Fitting a nanobody to the HMA domain of PacS

A lone arginine, long and positively charged, stands out in a binding site made largely of alanines and leucines. The site belongs to the heavy-metal-associated (HMA) domain of PacS, a probable copper-transporting ATPase from Synechococcus elongatus. Every structure here is computed, and every statement about binding is drawn from those models rather than from measurement.

Target sequence: NQQTLTLRGMGCAACAGRIEALIQALPGVQECSVNFGAEQAQVCYDPALTQVAAIQAAIEAAGYHAF

Starting nanobody: QVQLVESGGGLVQAGGSLRLSCAASGFTLNPEINWWYRQAPGKEREWVAAIGRKKGREWYADSVKGRFTISRDNAKNTVYLQMNSLKPEDTAVYYCNVVVEDSDGNFREYWGQGTQVTVSA

The predicted pose of the binder on its target:
């Protein structure tokens, strides 16, 4: 599955890299691309292994917001 | 050396309850988020629940909502998974997982060895 999430709370371009690395490290995530200017993440994941809610949980835990 | 140790698994009849624990040993971790995963025979490991460091932030897979509750005891450096209304399809090895940020800003994963849960009809 592929999902686009709107991100809030990014203060700089370095935040985009940090969020990208976090999501990429999650079990069940295949690819992640974070665009700082668009405030969006595109995530490819295996729905048998994870759900969007788990990806959102990780982003929220890091101090950002995902919609 | 960081270790996560799951415990509390066992054999239980359908409709029963178990409480799993995940204790950090070696030294204290302060992870951003704690996870539970499970792996049934012949299947890949799937996400079950998560709890954030800040209170009140819990997330659950659809298949376990309303039956499982994740919690943590920071003083004991332990995360729990209370499993109620267990079904045979909950049979799996349950793993805890943490993701922490190291001093370089990189994320590191730590996994426990797993604890077996078997639910009989």

Residues are numbered sequentially along each chain, without an antibody scheme. The target presents helical surfaces from Arg18 to Ala25 and from Ala53 to Ala61, with loops alongside. The nanobody meets them with its framework and its three variable loops, CDR1 to CDR3. Each design makes swaps in the template, the best nanobody so far, and is compared with it. The template changes only where stated.

We begin in CDR3 with Glu101→Tyr and Phe107→Met. The glutamate forms a salt bridge with target Arg18, and the phenylalanine rests on target Ala21 and Leu22. Predicted affinity is essentially unchanged. Tyr101 lies against Arg18 and Met107 keeps only Leu22, so an aromatic contact may be able to stand in for the charge pair.

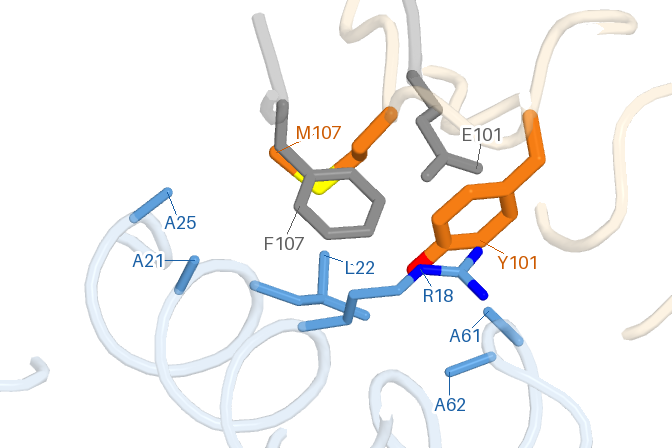
Glu101→Tyr and Phe107→Met near target Arg18, Ala21 and Leu22, with old side chains gray, new ones orange and target residues blue. Dashes in these pictures mark polar contacts in a single prediction; the text goes by what most predictions agree on, which may be fewer bonds.

The next design pairs Trp35→Ala with Phe107→Asp. Trp35, in CDR1, covers target Leu26, Ala54 and Ala58, while Phe107 covers Ala21 and Leu22. This is a far poorer predicted binder, with no reliable placement on the target. Removing two large rings and offering a charge to a nonpolar patch probably undermines the interface.

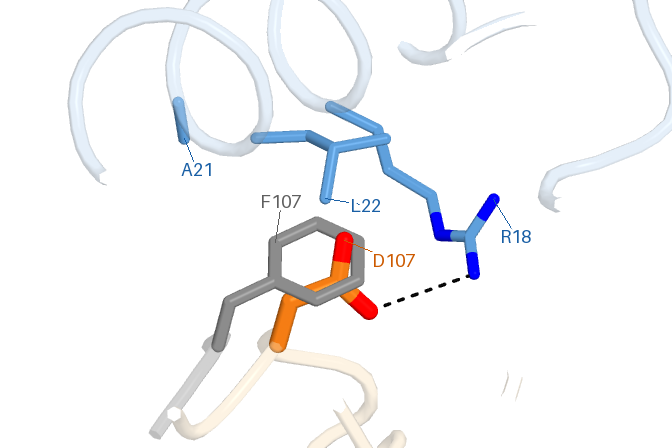
Phe107→Asp with target Arg18, Ala21 and Leu22.

Gly105→Ser and Glu109→Asn both alter CDR3. The glycine has no consistent partner, and the glutamate only grazes target Ala25, Leu26 and Pro27. The result is a better predicted binder and becomes the template. Ser105 brushes target Ala21, and Asn109 hydrogen-bonds to the backbone of Ala25. An amide can donate to a backbone carbonyl as a carboxylate cannot, which may explain the gain, though the serine could contribute.

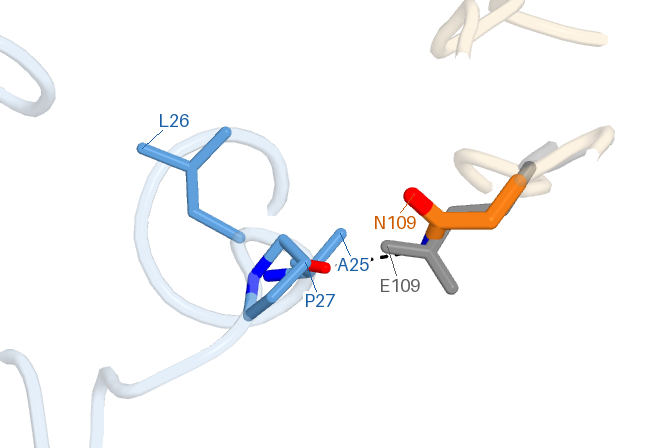
Glu109→Asn beside target Ala25, Leu26 and Pro27.

Arg57→Val replaces a CDR2 residue that forms a salt bridge with target Glu60, and Val99→Leu enlarges a CDR3 residue just reaching target Leu22 and Leu26. Predicted affinity is lower. Val57 meets Glu60 and Ala61, and Leu99 meets Leu22 and Ala25. The salt bridge is gone, however, as is a backbone hydrogen bond between framework Trp47 and target Leu49, and these losses may outweigh the added packing.

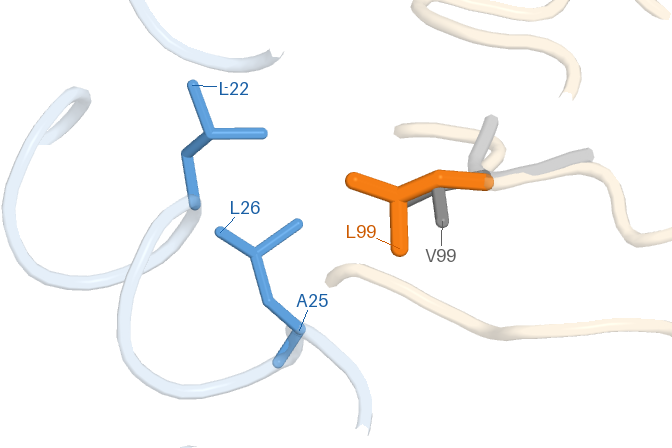
Val99→Leu among target Leu22, Ala25 and Leu26.

Consider Glu101→Leu with Phe107→Leu. In this template both original residues touch target Arg18, and the ring also spans Ala21 and Leu22. The double leucine is a poorer predicted binder. Leu101 finds no lasting partner, Leu107 reaches only Leu22, and Asn109 loses its hydrogen bond. Hydrophobicity alone seems insufficient here.

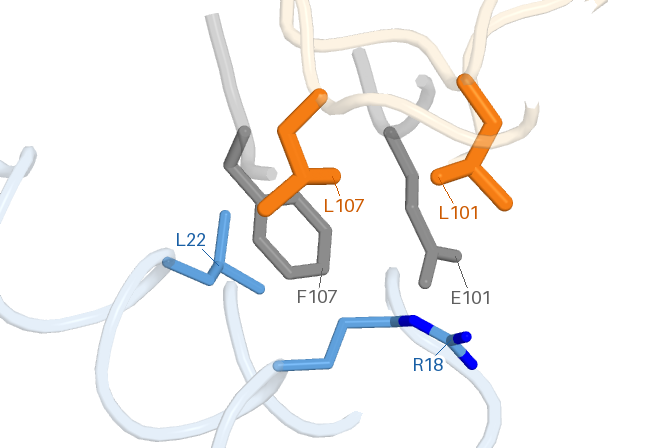
Glu101→Leu and Phe107→Leu near target Arg18 and Leu22, with the old binder laid onto the new pose.

Phe107→Tyr adds a hydroxyl to the ring lying over target Arg18, Ala21 and Leu22, while Asn109→Val replaces the amide bonded to target Ala25. Predicted affinity comes out lower. Tyr107 retains Ala21 and Leu22, but Val109 can only lean on Ala25, and binder Glu101 loses its salt bridge. The missing polar links are a plausible cause.

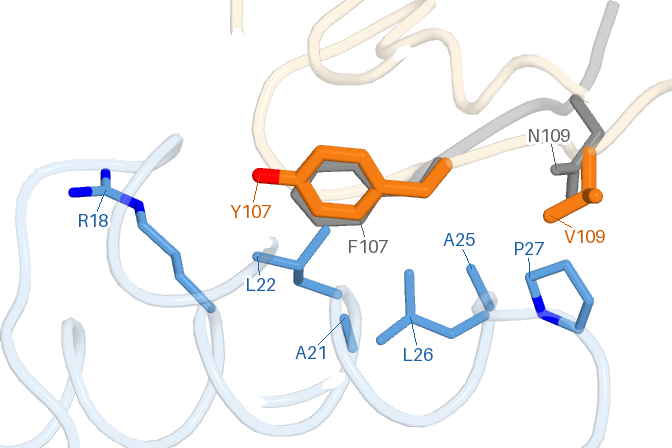
Phe107→Tyr and Asn109→Val along target Arg18, Ala21, Leu22 and Ala25.

In CDR2, Ala50→His enlarges a residue in slight contact with target Ala57, and Arg57→Asn replaces the partner of target Glu60. Predicted affinity is much lower, and the model cannot settle on a bound arrangement. Histidine may crowd the helix just as the charge pair is removed.

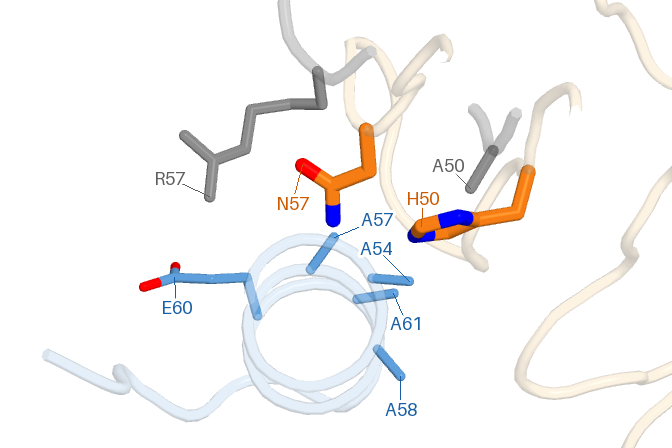
Ala50→His and Arg57→Asn facing target Ala57 and Glu60.

Ala50→Pro changes the same light contact with target Ala57, and Phe107→Ser takes the ring off target Arg18, Ala21 and Leu22. This design is a poorer predicted binder. Pro50 presses on Ala57 and Ser107 hydrogen-bonds to Arg18, but the nanobody shifts and its Trp47 loses the bond to target Leu49. A small polar group probably cannot replace the ring's broad coverage.

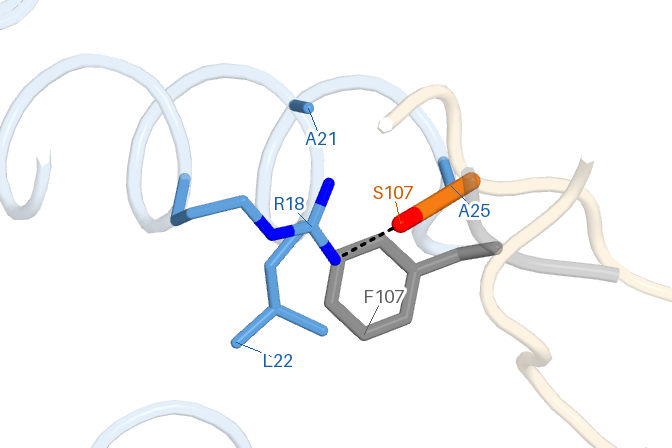
Phe107→Ser opposite target Arg18, Ala21, Leu22 and Ala25.

Ile33→Leu reshapes a CDR1 residue resting on target Ala57 and Ala61, while Ala50→Gly deletes the methyl group near Ala57. Together they give lower predicted affinity. Leu33 sits on Ala58 and Ala61, Gly50 makes no regular contact, and the bond from binder Trp47 to target Leu49 again disappears. The methyl may help seat the nanobody.

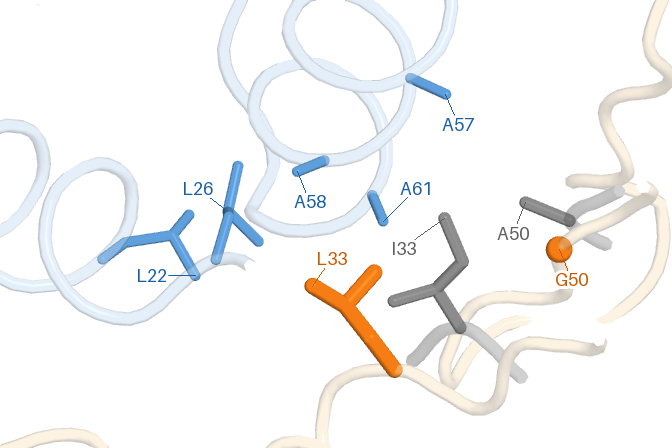
Ile33→Leu and Ala50→Gly near target Ala57, Ala58 and Ala61.

Ala50→Gly now accompanies Arg57→Lys, altering the contacts with target Ala57 and Glu60 respectively. The pair makes a poorer predicted binder. Gly50 has no steady partner and Lys57 scarcely reaches Glu60. Binder Trp35 loses target Leu26, and Trp47 loses its backbone bond. Since that bond fails in both glycine designs, their shared swap comes under suspicion.

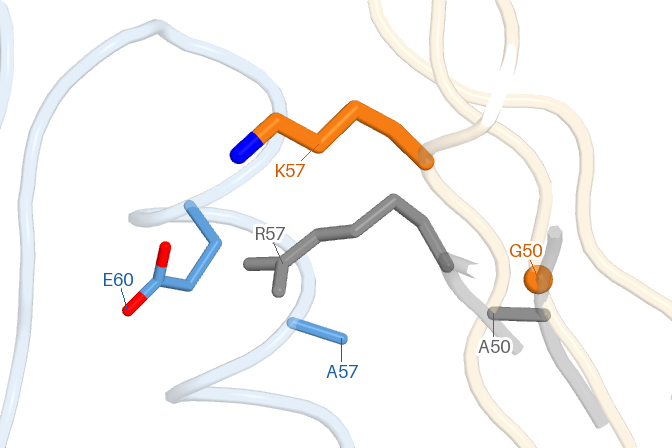
Ala50→Gly and Arg57→Lys with target Ala57 and Glu60.

Phe107→Met and Asn109→Ser change the ring over target Arg18, Ala21 and Leu22 and the amide bonded to Ala25. Predicted affinity falls sharply, and no trustworthy complex emerges. Methionine was tolerated earlier in different company, so the shorter residue at 109, or the combination, may be responsible.

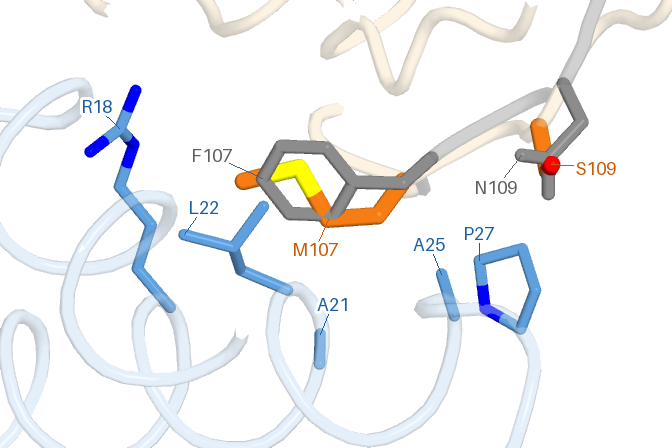
Phe107→Met and Asn109→Ser by target Arg18, Ala21, Leu22 and Ala25.

Glu101→Gly and Phe107→Leu again replace the two residues that meet target Arg18. Here the design is a much poorer predicted binder. Gly101 makes no stable contact, Leu107 holds only target Leu22, and the nanobody moves, breaking the backbone bond of its Trp47. As with the double leucine, neither position engages the arginine, and glycine may also loosen the loop.

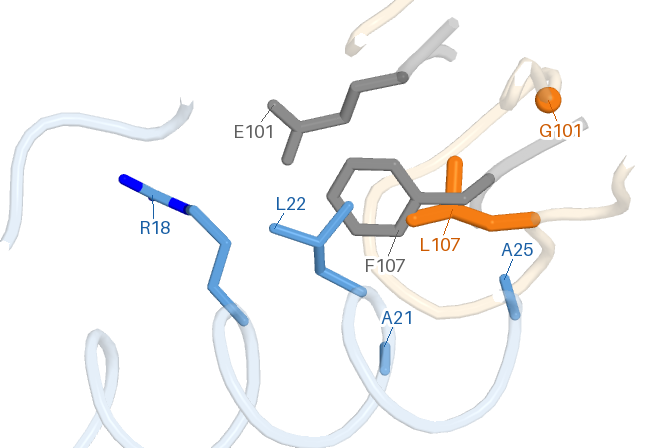
Glu101→Gly and Phe107→Leu near target Arg18, Ala21 and Leu22.

Ile33→Leu returns, this time with Asn34→Met. The isoleucine lies on target Ala57 and Ala61, and the asparagine has no regular target contact. Predicted affinity is much higher, and this design becomes the template. Leu33 touches the same alanines and Met34 also stays off the target, so the contacts do not explain the gain. Methionine might support CDR1 from within the fold.

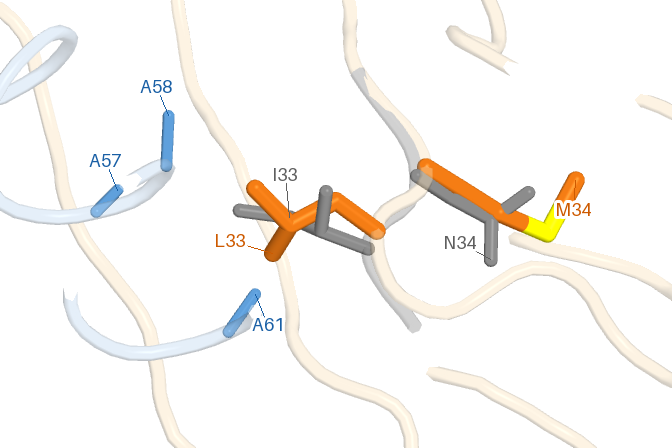
Ile33→Leu and Asn34→Met beside target Ala57, Ala58 and Ala61.

Gly52→Lys adds a side chain at a CDR2 position with no steady contact, and Val99→Leu enlarges the residue skimming target Leu22 and Leu26. This better predicted binder is the new template. Lys52 lightly touches target Glu60 and Ala61, Leu99 extends its slight contacts to Ala25, and binder Trp59 gains target Ala53. Positive charge near Glu60 and fuller packing could both help, although Leu99 did not rescue the earlier Val57 design.

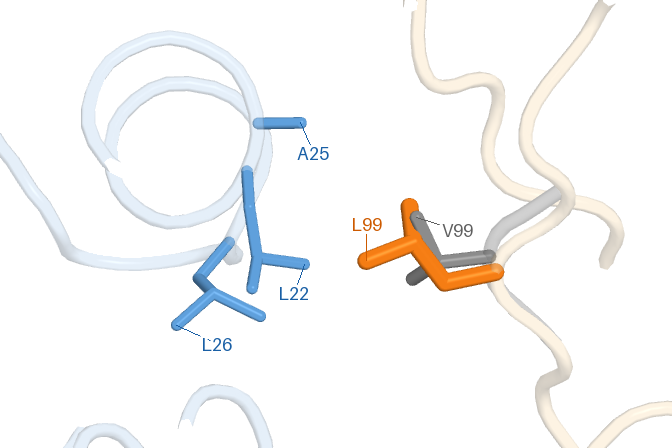
Val99→Leu facing target Leu22, Ala25 and Leu26.

Glu32→Gly removes a CDR1 side chain lying against target Ala61, and Ala50→Gly removes the methyl near target Ala57. Predicted affinity is lower. Gly32 only brushes Ala61 and Gly50 again has no partner, suggesting that the pair leaves this helix too thinly covered.

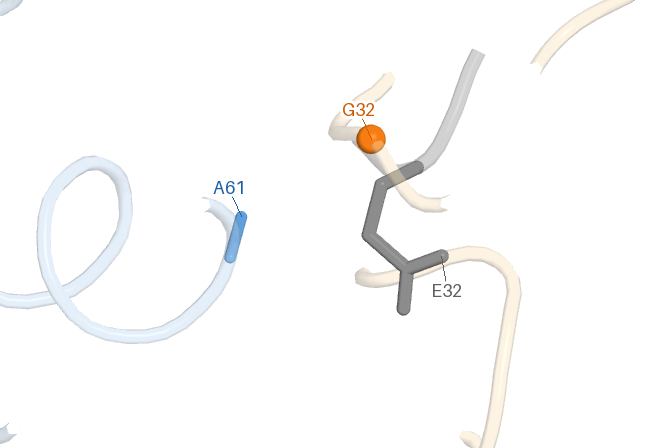
Glu32→Gly next to target Ala61.

Leu33→Tyr changes the residue on target Ala57 and Ala61, and Phe107→His the one on target Arg18, Ala21 and Leu22. The outcome is a far poorer predicted binder. Tyr33 keeps only Ala61, while His107 trades Arg18 for Ala25. The smaller, more polar ring may suit this largely nonpolar patch badly.

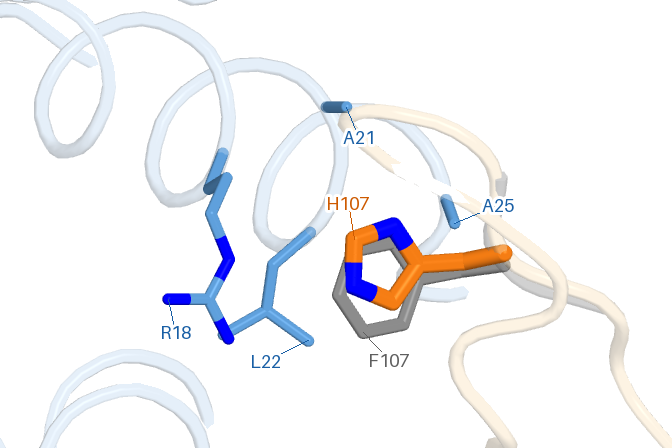
Phe107→His over target Arg18, Ala21, Leu22 and Ala25.

Leu33→Tyr is next combined with Arg57→Lys, changing the contacts with target Ala57 and Ala61 and the salt bridge to Glu60. Predicted affinity is about level with the template's. Tyr33 now reaches target Leu22, Ala58 and Ala61, perhaps offsetting the faint contact of Lys57 with Glu60. Tyrosine can thus be accommodated, which points toward histidine, or the pairing, in the preceding loss.

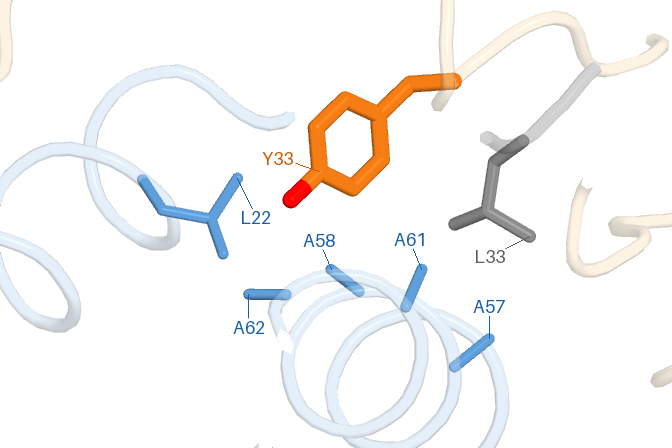
Leu33→Tyr among target Leu22, Ala57, Ala58 and Ala61.

Leu33→Ile restores the original residue over target Ala57 and Ala61, and Phe107→Tyr modifies the ring over target Arg18, Ala21 and Leu22. The design is a comparable predicted binder. Ile33 keeps both alanines, and Tyr107 keeps Ala21 and Leu22 while hydrogen-bonding to Arg18. By inference, Met34 may matter more than Leu33 in their joint gain, and Val109 more than Tyr107 in their joint loss.

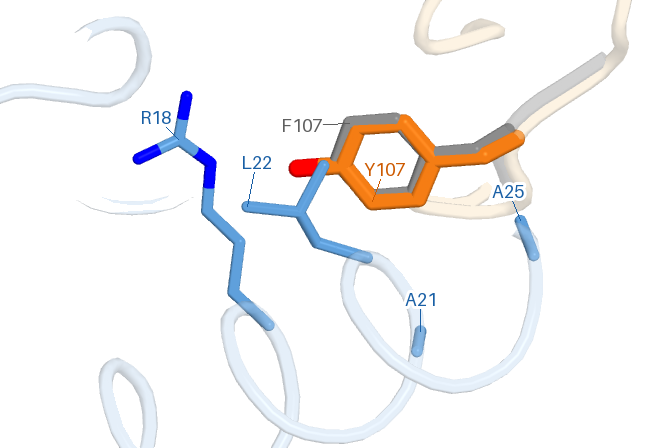
Phe107→Tyr against target Arg18, Ala21, Leu22 and Ala25.

The best design is therefore the standing template, carrying Ile33→Leu, Asn34→Met, Gly52→Lys, Val99→Leu, Gly105→Ser and Glu109→Asn. It is a far better predicted binder than the starting nanobody, and its interface is modelled with confidence.

Final nanobody: QVQLVESGGGLVQAGGSLRLSCAASGFTLNPELMWWYRQAPGKEREWVAAIKRKKGREWYADSVKGRFTISRDNAKNTVYLQMNSLKPEDTAVYYCNVLVEDSDSNFRNYWGQGTQVTVSA

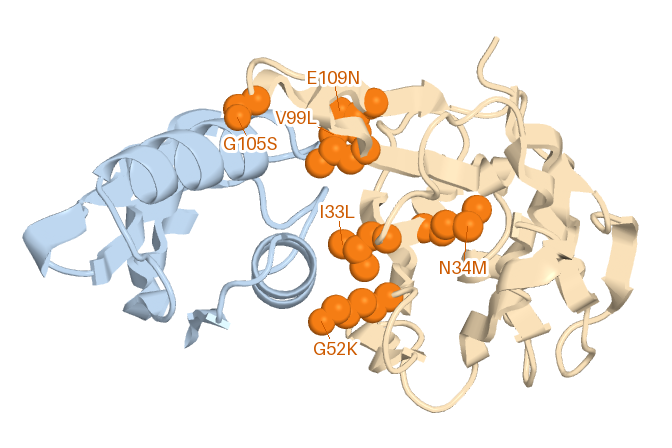
The whole final complex, with the target pale blue, the binder pale orange and the side chains that differ from the start as orange spheres.

The predictions favor broad nonpolar side chains over this target's alanine-rich helices. Binder Trp35 covers target Leu26, Ala54 and Ala58, binder Trp47 and Trp59 line the helix from Ala53 onward, and binder Tyr37 and Trp111 meet target Pro27. Position 107 appears best served by phenylalanine or tyrosine over target Ala21 and Leu22. Position 33 accepts leucine, isoleucine or sometimes tyrosine, and the best designs have methionine beside it at 34.

Around this packing, the models favor glutamate or possibly tyrosine at 101 for target Arg18, asparagine at 109 for the backbone of Ala25, and arginine at 57 for Glu60, with Lys52 nearby and Leu99 toward Leu22. Because swaps came in pairs, these individual preferences remain inferences. The predictions argue against replacing binder Ala50, putting small or polar substitutes in place of the ring at 107, leaving target Arg18 without a partner, or disturbing the backbone bond between binder Trp47 and target Leu49.